# Side chains at the interface of a minibinder and an octanoyltransferase

The target is an octanoyltransferase from Myxococcota: MSSSPADRTASLTWHWLGRAGYRRVLADQLAARERVWAGGDGVLLLCEHPPVITLGRSADRANILAPGGVDIVPIERGGDVTYHGPGQLMIYPIVRLSRGVVDFLERVAVAISDAATALGAPGTAWQRDPAGVWADGAKLAACGIHVARGVSVHGFALDVATPREAWARIKPCGLDAPQVSLATLRGMPISVADVAVEVGPRVVTALSARG

The starting binder has 69 residues: MKIIFPEEFLELYDVSDEAKRKLKDEKDNSEMFPGRDKDGKKVLVYVYVDVKWDGTLIIYVDSIPNEEQ

Folding the sequences together gives this model.
Amino acid sequence: MSSSPADRTASLTWHWLGRAGYRRVLADQLAARERVWAGGDGVLLLCEHPPVITLGRSADRANILAPGGVDIVPIERGGDVTYHGPGQLMIYPIVRLSRGVVDFLERVAVAISDAATALGAPGTAWQRDPAGVWADGAKLAACGIHVARGVSVHGFALDVATPREAWARIKPCGLDAPQVSLATLRGMPISVADVAVEVGPRVVTALSARG
Amino acid sequence: MKIIFPEEFLELYDVSDEAKRKLKDEKDNSEMFPGRDKDGKKVLVYVYVDVKWDGTLIIYVDSIPNEEQ
Repeated sequence: MSSSPADRTASLTWHWLGRAGYRRVLADQLAARERVWAGGDGVLLLCEHPPVITLGRSADRANILAPGGVDIVPIERGGDVTYHGPGQLMIYPIVRLSRGVVDFLERVAVAISDAATALGAPGTAWQRDPAGVWADGAKLAACGIHVARGVSVHGFALDVATPREAWARIKPCGLDAPQVSLATLRGMPISVADVAVEVGPRVVTALSARG
Repeated sequence: MKIIFPEEFLELYDVSDEAKRKLKDEKDNSEMFPGRDKDGKKVLVYVYVDVKWDGTLIIYVDSIPNEEQ
């Protein structure tokens, strides 16, 4: 094993964006990906979104049950219909992967689980099948990523305090697992911003480690 | 995790056996490899990966020109 100055890993920083529009943050992700493709540093974007429904390439619009006035955004990533909104921490690592996609997902998921433990919700863990961060058969965080030319976009959706009625808007394709939030696991409320402060540094550390 | 790798797309490229092995390895598939496309043009071959919300991983093979004049 050796350390080479010419082979030094780019510095990864994290940023809490607050509540930010989905389309704007998607554009930020794609711009960051361009910079990483060009050799620049990776970035971790953390935010929550106003209510939005996203459509992957294989999305069945019949799975949109009760959209109301919620924005519907088609995206290039594969997959079906999903929902994002207040109470859900979005975790968007825009980084060059040092190894493969499964290693990347595991590193981020373990960092999320460690943050959950530090926040008083122990007993969560990464699962490969079905993928996600789980607590006793309920999903705490879902993952969905797109990797092109070794650089990731999209990421994880961590349920901090997602209102139950938000899930009534869609029927996620091929997934009928129960969901759980950090607030529920803790038995007390917590803000998305406070969760972001615990998650950000831990994900940066996890993705900066050589594997 | 269910992993889908439509190998017919990798067969469109002439790349080394090591490249084929690494591109298929979900734990070590972030590199690009030199090769040739079906028209004989020099390319860098890489994988294009989507992870669906149900946890299914779909690996596509893609390429970009290997710029050389």

The binder's second strand pairs with the target's strand through backbone hydrogen bonds to I145 and V147. Just beyond it, binder W53 rests against target strands around H84 and C143. The binder's loop at positions 26 to 30 meets target residues 97 to 102, and its N-terminus lies by target W126 and R128.

Nothing here is measured in a lab: the structures and the effect of every mutation are computed. Each step makes one mutation in the parent sequence, meaning the best binder so far, and I say when one is carried forward.

## The loop and the pairing strand

The first step is S30N. Binder S30 lies against target L97 and hydrogen bonds to the backbones of L97 and R99. The predicted complex is likely no tighter or looser than with the parent sequence. Asparagine keeps the L97 contacts but loses the bonds to R99, which seem dispensable in this background.

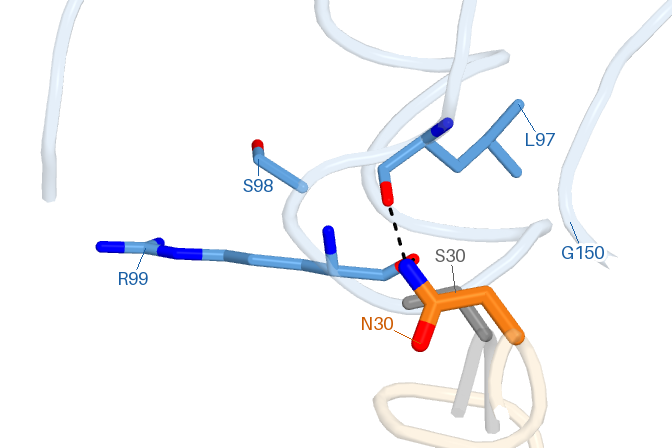
S30N beside target L97 and R99, with the old side chain gray, the new one orange and the target's residues blue. Here and below, any dashes link polar atoms that lie close in one sampled model; only those that persist from model to model count as bonds in the text.

Next is D28L, at a loop residue that only grazes target R99 and G100. Here the mutation keeps predicted binding steady. Leucine reaches target V101 and V147, but binder S30 loses several contacts with target L97 and R99, so the gain and loss may cancel.

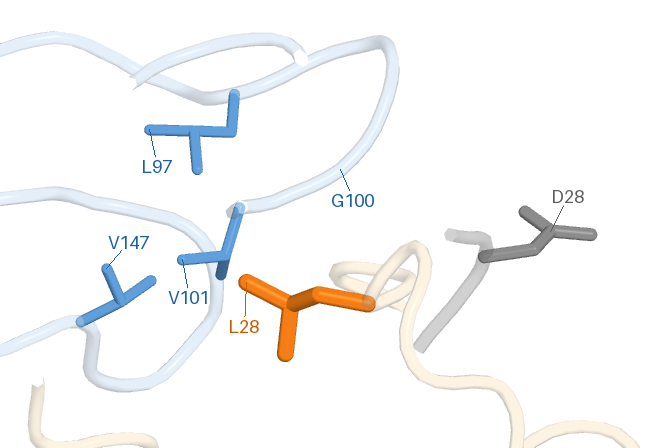
D28L with target L97, V101 and V147, the old binder overlaid on the new pose.

Y48V changes a strand residue that hydrogen bonds to target R57 and leans on H146 and A148. In the prediction, this variant looks like a far better binder than the parent sequence, and it is carried forward. Valine keeps only the A148 contact, so added contacts at this position cannot explain the gain. A small β-branched residue may favor the strand conformation or relieve crowding.

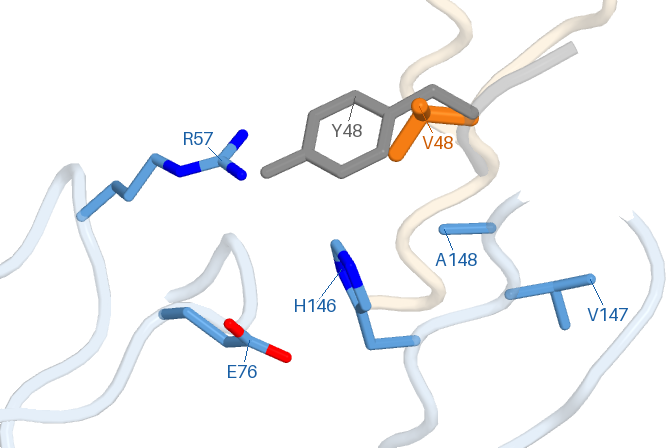
Y48V with target R57, H146 and A148.

S30N now returns on the V48 background, where the serine still bonds to target L97 and R99. This binder is predicted to underperform the parent sequence. Asparagine touches and bonds to both residues, but the backbone-to-backbone bond with R99 disappears. That bond is also lost in the first step without cost, so the effect seems to depend on the background.

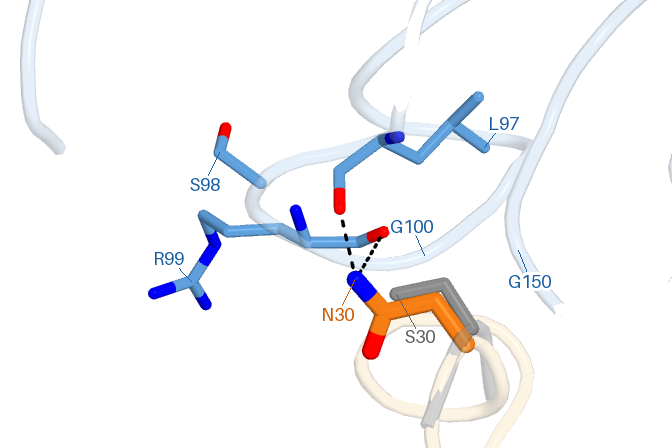
S30N with target L97, R99 and G100.

K52D alters the end of the pairing strand, where the lysine rests on target G79. Interaction with the target is expected to be disfavored. Aspartate adds a hydrogen bond to the G79 backbone, but binder D50 loses its contact with target R77 and its bond to G78. A second carboxylate so close may push D50 out of position.

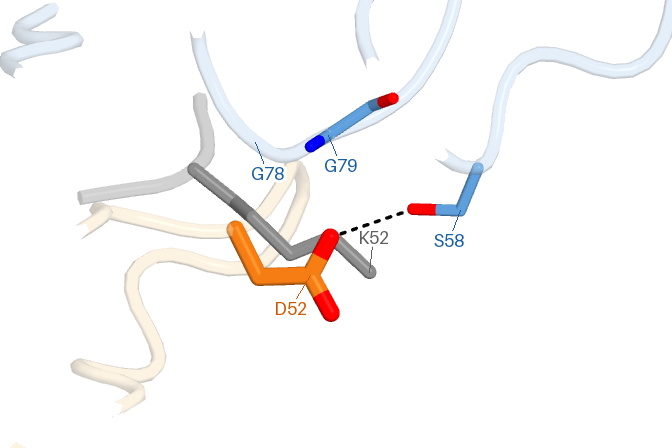
K52D with target S58, G78 and G79.

## The N-terminus and the neighboring loop

M1Q replaces a methionine that lies against target W126 and R128 and bonds through its backbone to D129. The computed binding verdict is strongly unfavorable. Glutamine keeps the D129 bond and gains one to R128, but the packing is gone. This patch probably rewards a flexible nonpolar chain more than an extra hydrogen bond.

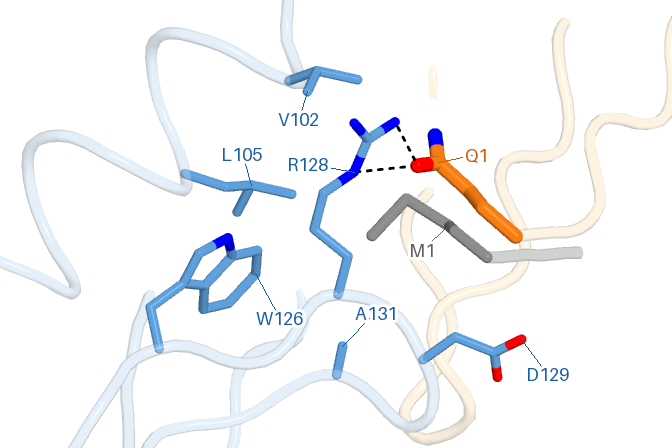
M1Q with target W126, R128 and D129.

N29V changes a loop residue that only brushes target R99, G100 and V101. The modelled complex is likely tighter than with the parent sequence, and the mutation is carried forward with Y48V. Valine settles against target L97, V147 and G150 and forms a backbone hydrogen bond with G150, while binder M1 gains target V102 and L105. Covering these nonpolar surfaces plausibly outweighs the backbone bonds lost at binder M1 and K27.

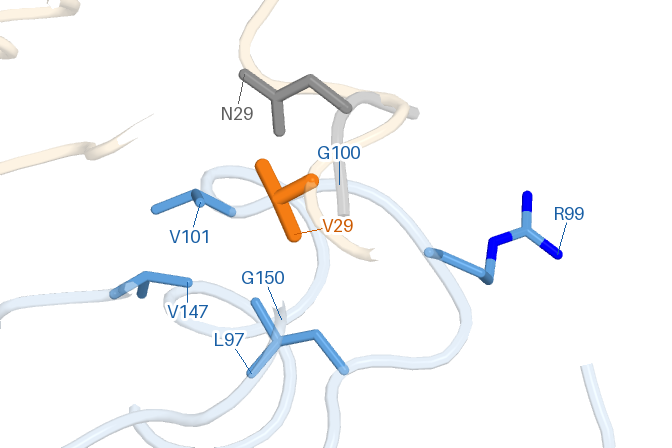
N29V with target L97, V147 and G150.

## The turn after the strand, and loop position 29

D54H sits in the binder's turn, where the aspartate has only glancing contact with target P130, A131 and C173. Here the mutation sharply lowers predicted binding. The variant cannot be placed reliably on the target, so there are no new contacts to interpret.

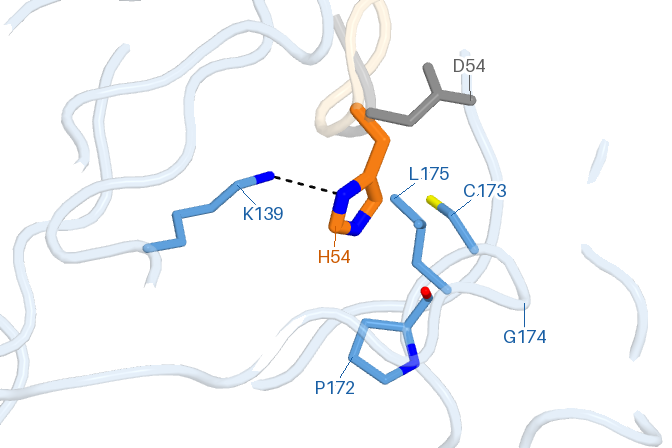
D54H with target K139, C173 and L175.

W53V replaces a ring that touches target R77, T82, H84, A142, C143, G144 and A157, on a residue whose backbone bonds to target K139. As modelled, the variant looks like a far worse binder than the parent sequence. No trustworthy bound arrangement emerges, probably because valine is too short to fill the space the ring occupies.

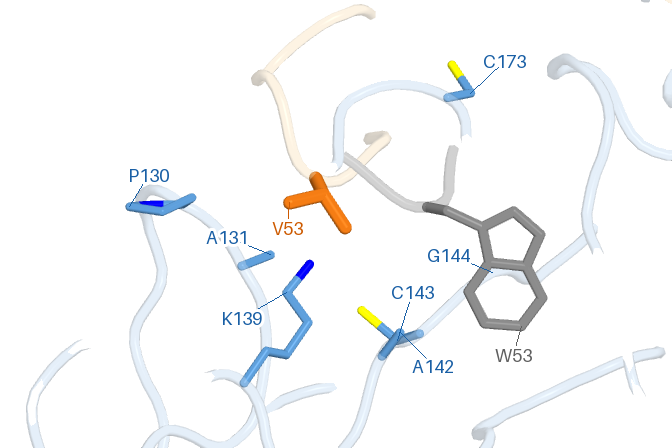
W53V overlaid on the parent's pose, with target K139, A142, C143 and G144.

D54S puts a small polar residue in place of the aspartate that skims target P130, A131 and C173. This binder is predicted to fall far short of the parent sequence. Serine only grazes target D80, and binder E26 loses its packing and a backbone bond with target V101. Local contacts do not explain so large a drop. Aspartate may instead shape the turn that presents binder W53.

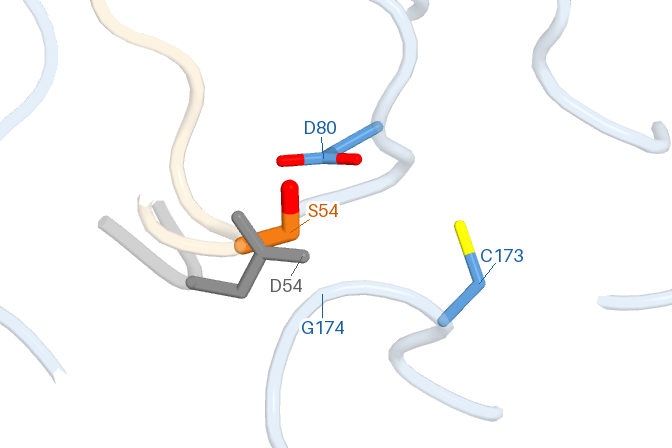
D54S with target D80, C173 and G174.

Back in the loop, V29P replaces the valine lying on target L97, V147 and G150. Interaction is expected to be disfavored. Proline keeps the backbone bond to G150 but loses the packing, and binder E26 lets go of target V101. This suggests that the bond alone does not account for valine's benefit.

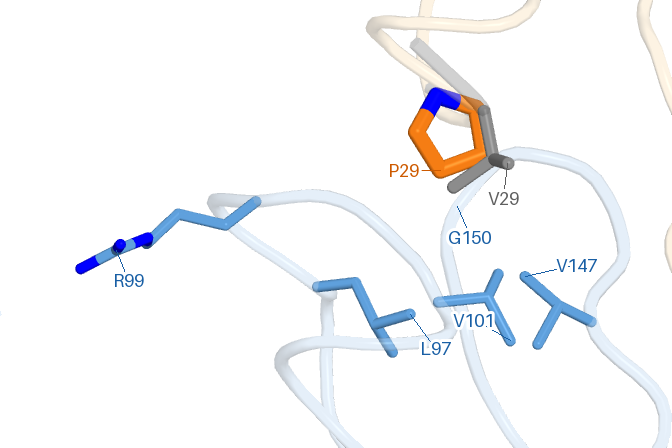
V29P with target L97, V101, V147 and G150.

W53Y swaps in another aromatic for the tryptophan spread over target H84, C143 and their neighbors. The computed binding verdict is neutral, and W53 stays. Tyrosine keeps only target C143 and G144. Taken with the valine result, this suggests that a large flat ring matters more than the full set of contacts.

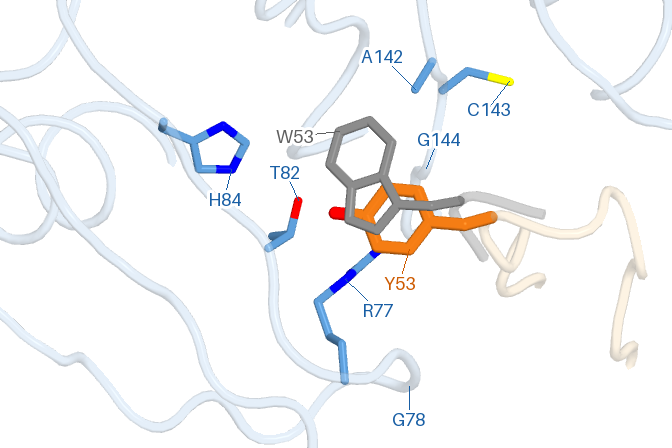
W53Y with target H84, C143 and G144.

## Polar positions along the strand and turn

D50L replaces a strand aspartate that sits against target R77 and G78 and hydrogen bonds to H146 and the G78 backbone. The predicted complex is likely much looser than with the parent sequence, and its geometry is uncertain. Leucine can make neither side-chain hydrogen bond, which probably makes it a poor fit for this polar, arginine-flanked spot.

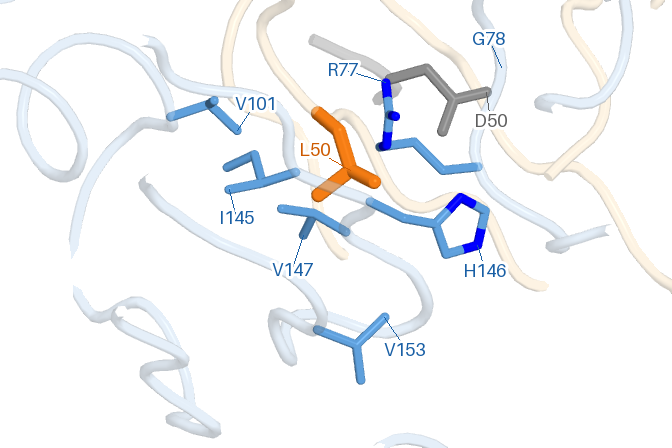
D50L overlaid on the parent's pose, with target R77, G78 and H146.

D54Q places a longer, neutral amide where the aspartate lightly meets target P130, A131 and C173. Here predicted binding drops steeply, with no dependable placement on the target. Histidine, serine and glutamine all fare badly, which points to a need for aspartate's charge or turn geometry, though the contacts cannot say which.

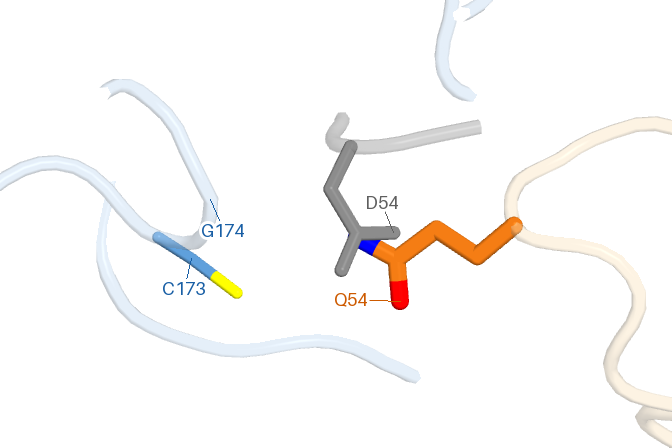
D54Q overlaid on the parent's pose, with target C173 and G174.

K52N revisits the lysine resting on target G79. This binder is predicted to match the parent sequence, so K52 stays. Asparagine touches target G78 and G79 and bonds to the G79 backbone without disturbing binder D50. Since aspartate also bonds there and is similar in size, its negative charge is the likely problem in K52D.

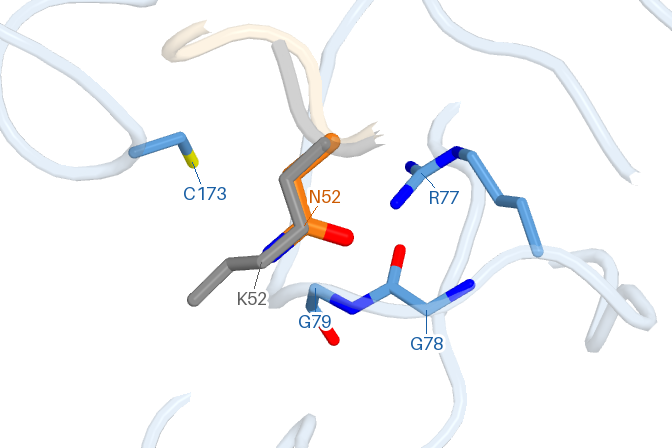
K52N with target R77, G78 and G79.

## The edge of the interface

M1R replaces the methionine, which in this parent sequence touches target V102, L105 and R128. Interaction is expected to be disfavored. Arginine finds no lasting contact, and target R128 may repel it. As with glutamine, a polar side chain gives up methionine's packing.

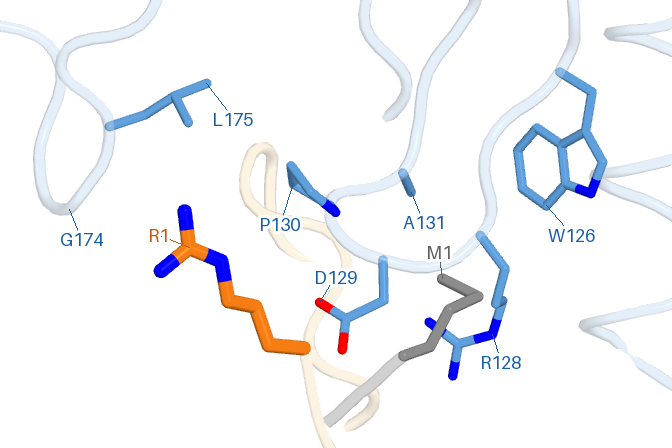
M1R with target W126, R128 and D129.

D28N changes a loop aspartate that now has no consistent contact with the target. Interaction is expected to be favored, and the mutation is kept. Asparagine makes no stable contact either, and binder E26 loses its packing and a backbone bond with target V101, so the contacts do not explain the gain. Charge or loop shape may contribute, although D28L also removes the charge and is neutral in the starting background.

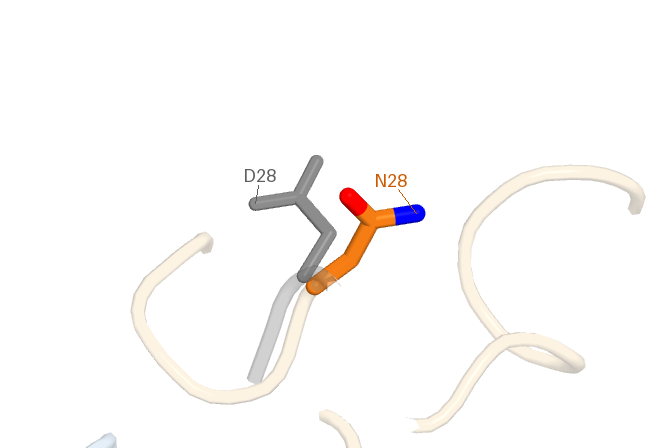
D28N, with no target residue near enough to be drawn.

## The whole interface

The best design carries D28N, N29V and Y48V: MKIIFPEEFLELYDVSDEAKRKLKDEKNVSEMFPGRDKDGKKVLVYVVVDVKWDGTLIIYVDSIPNEEQ

It is predicted to bind far better than the start, and its interface is modelled with confidence.

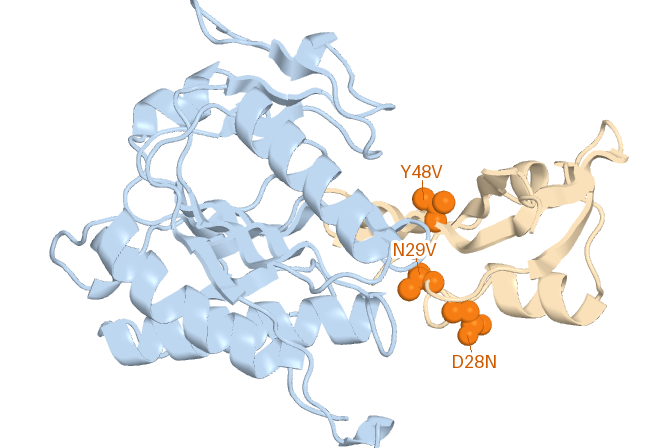
The final complex, with the target pale blue, the binder pale orange and the side chains that differ from the start as orange spheres.

The predictions favor a binder strand whose V49 and V51 pair with target V147 and I145, with compact valine rather than tyrosine at 48 and aspartate at 50 to bond with target G78 and H146. Binder position 52 accepts lysine or asparagine, 53 calls for an aromatic ring, and 54 favors aspartate despite hardly touching the target. In the binder's loop, the preferences are asparagine at 28, valine at 29 against target L97 and V147, and serine at 30, while methionine suits the N-terminus.

The largest predicted losses come from leucine at binder position 50, valine at 53, glutamine at 1 and each replacement tried at 54. The predictions also argue against arginine at 1, proline at 29, aspartate at 52 and, once V48 is present, asparagine at 30.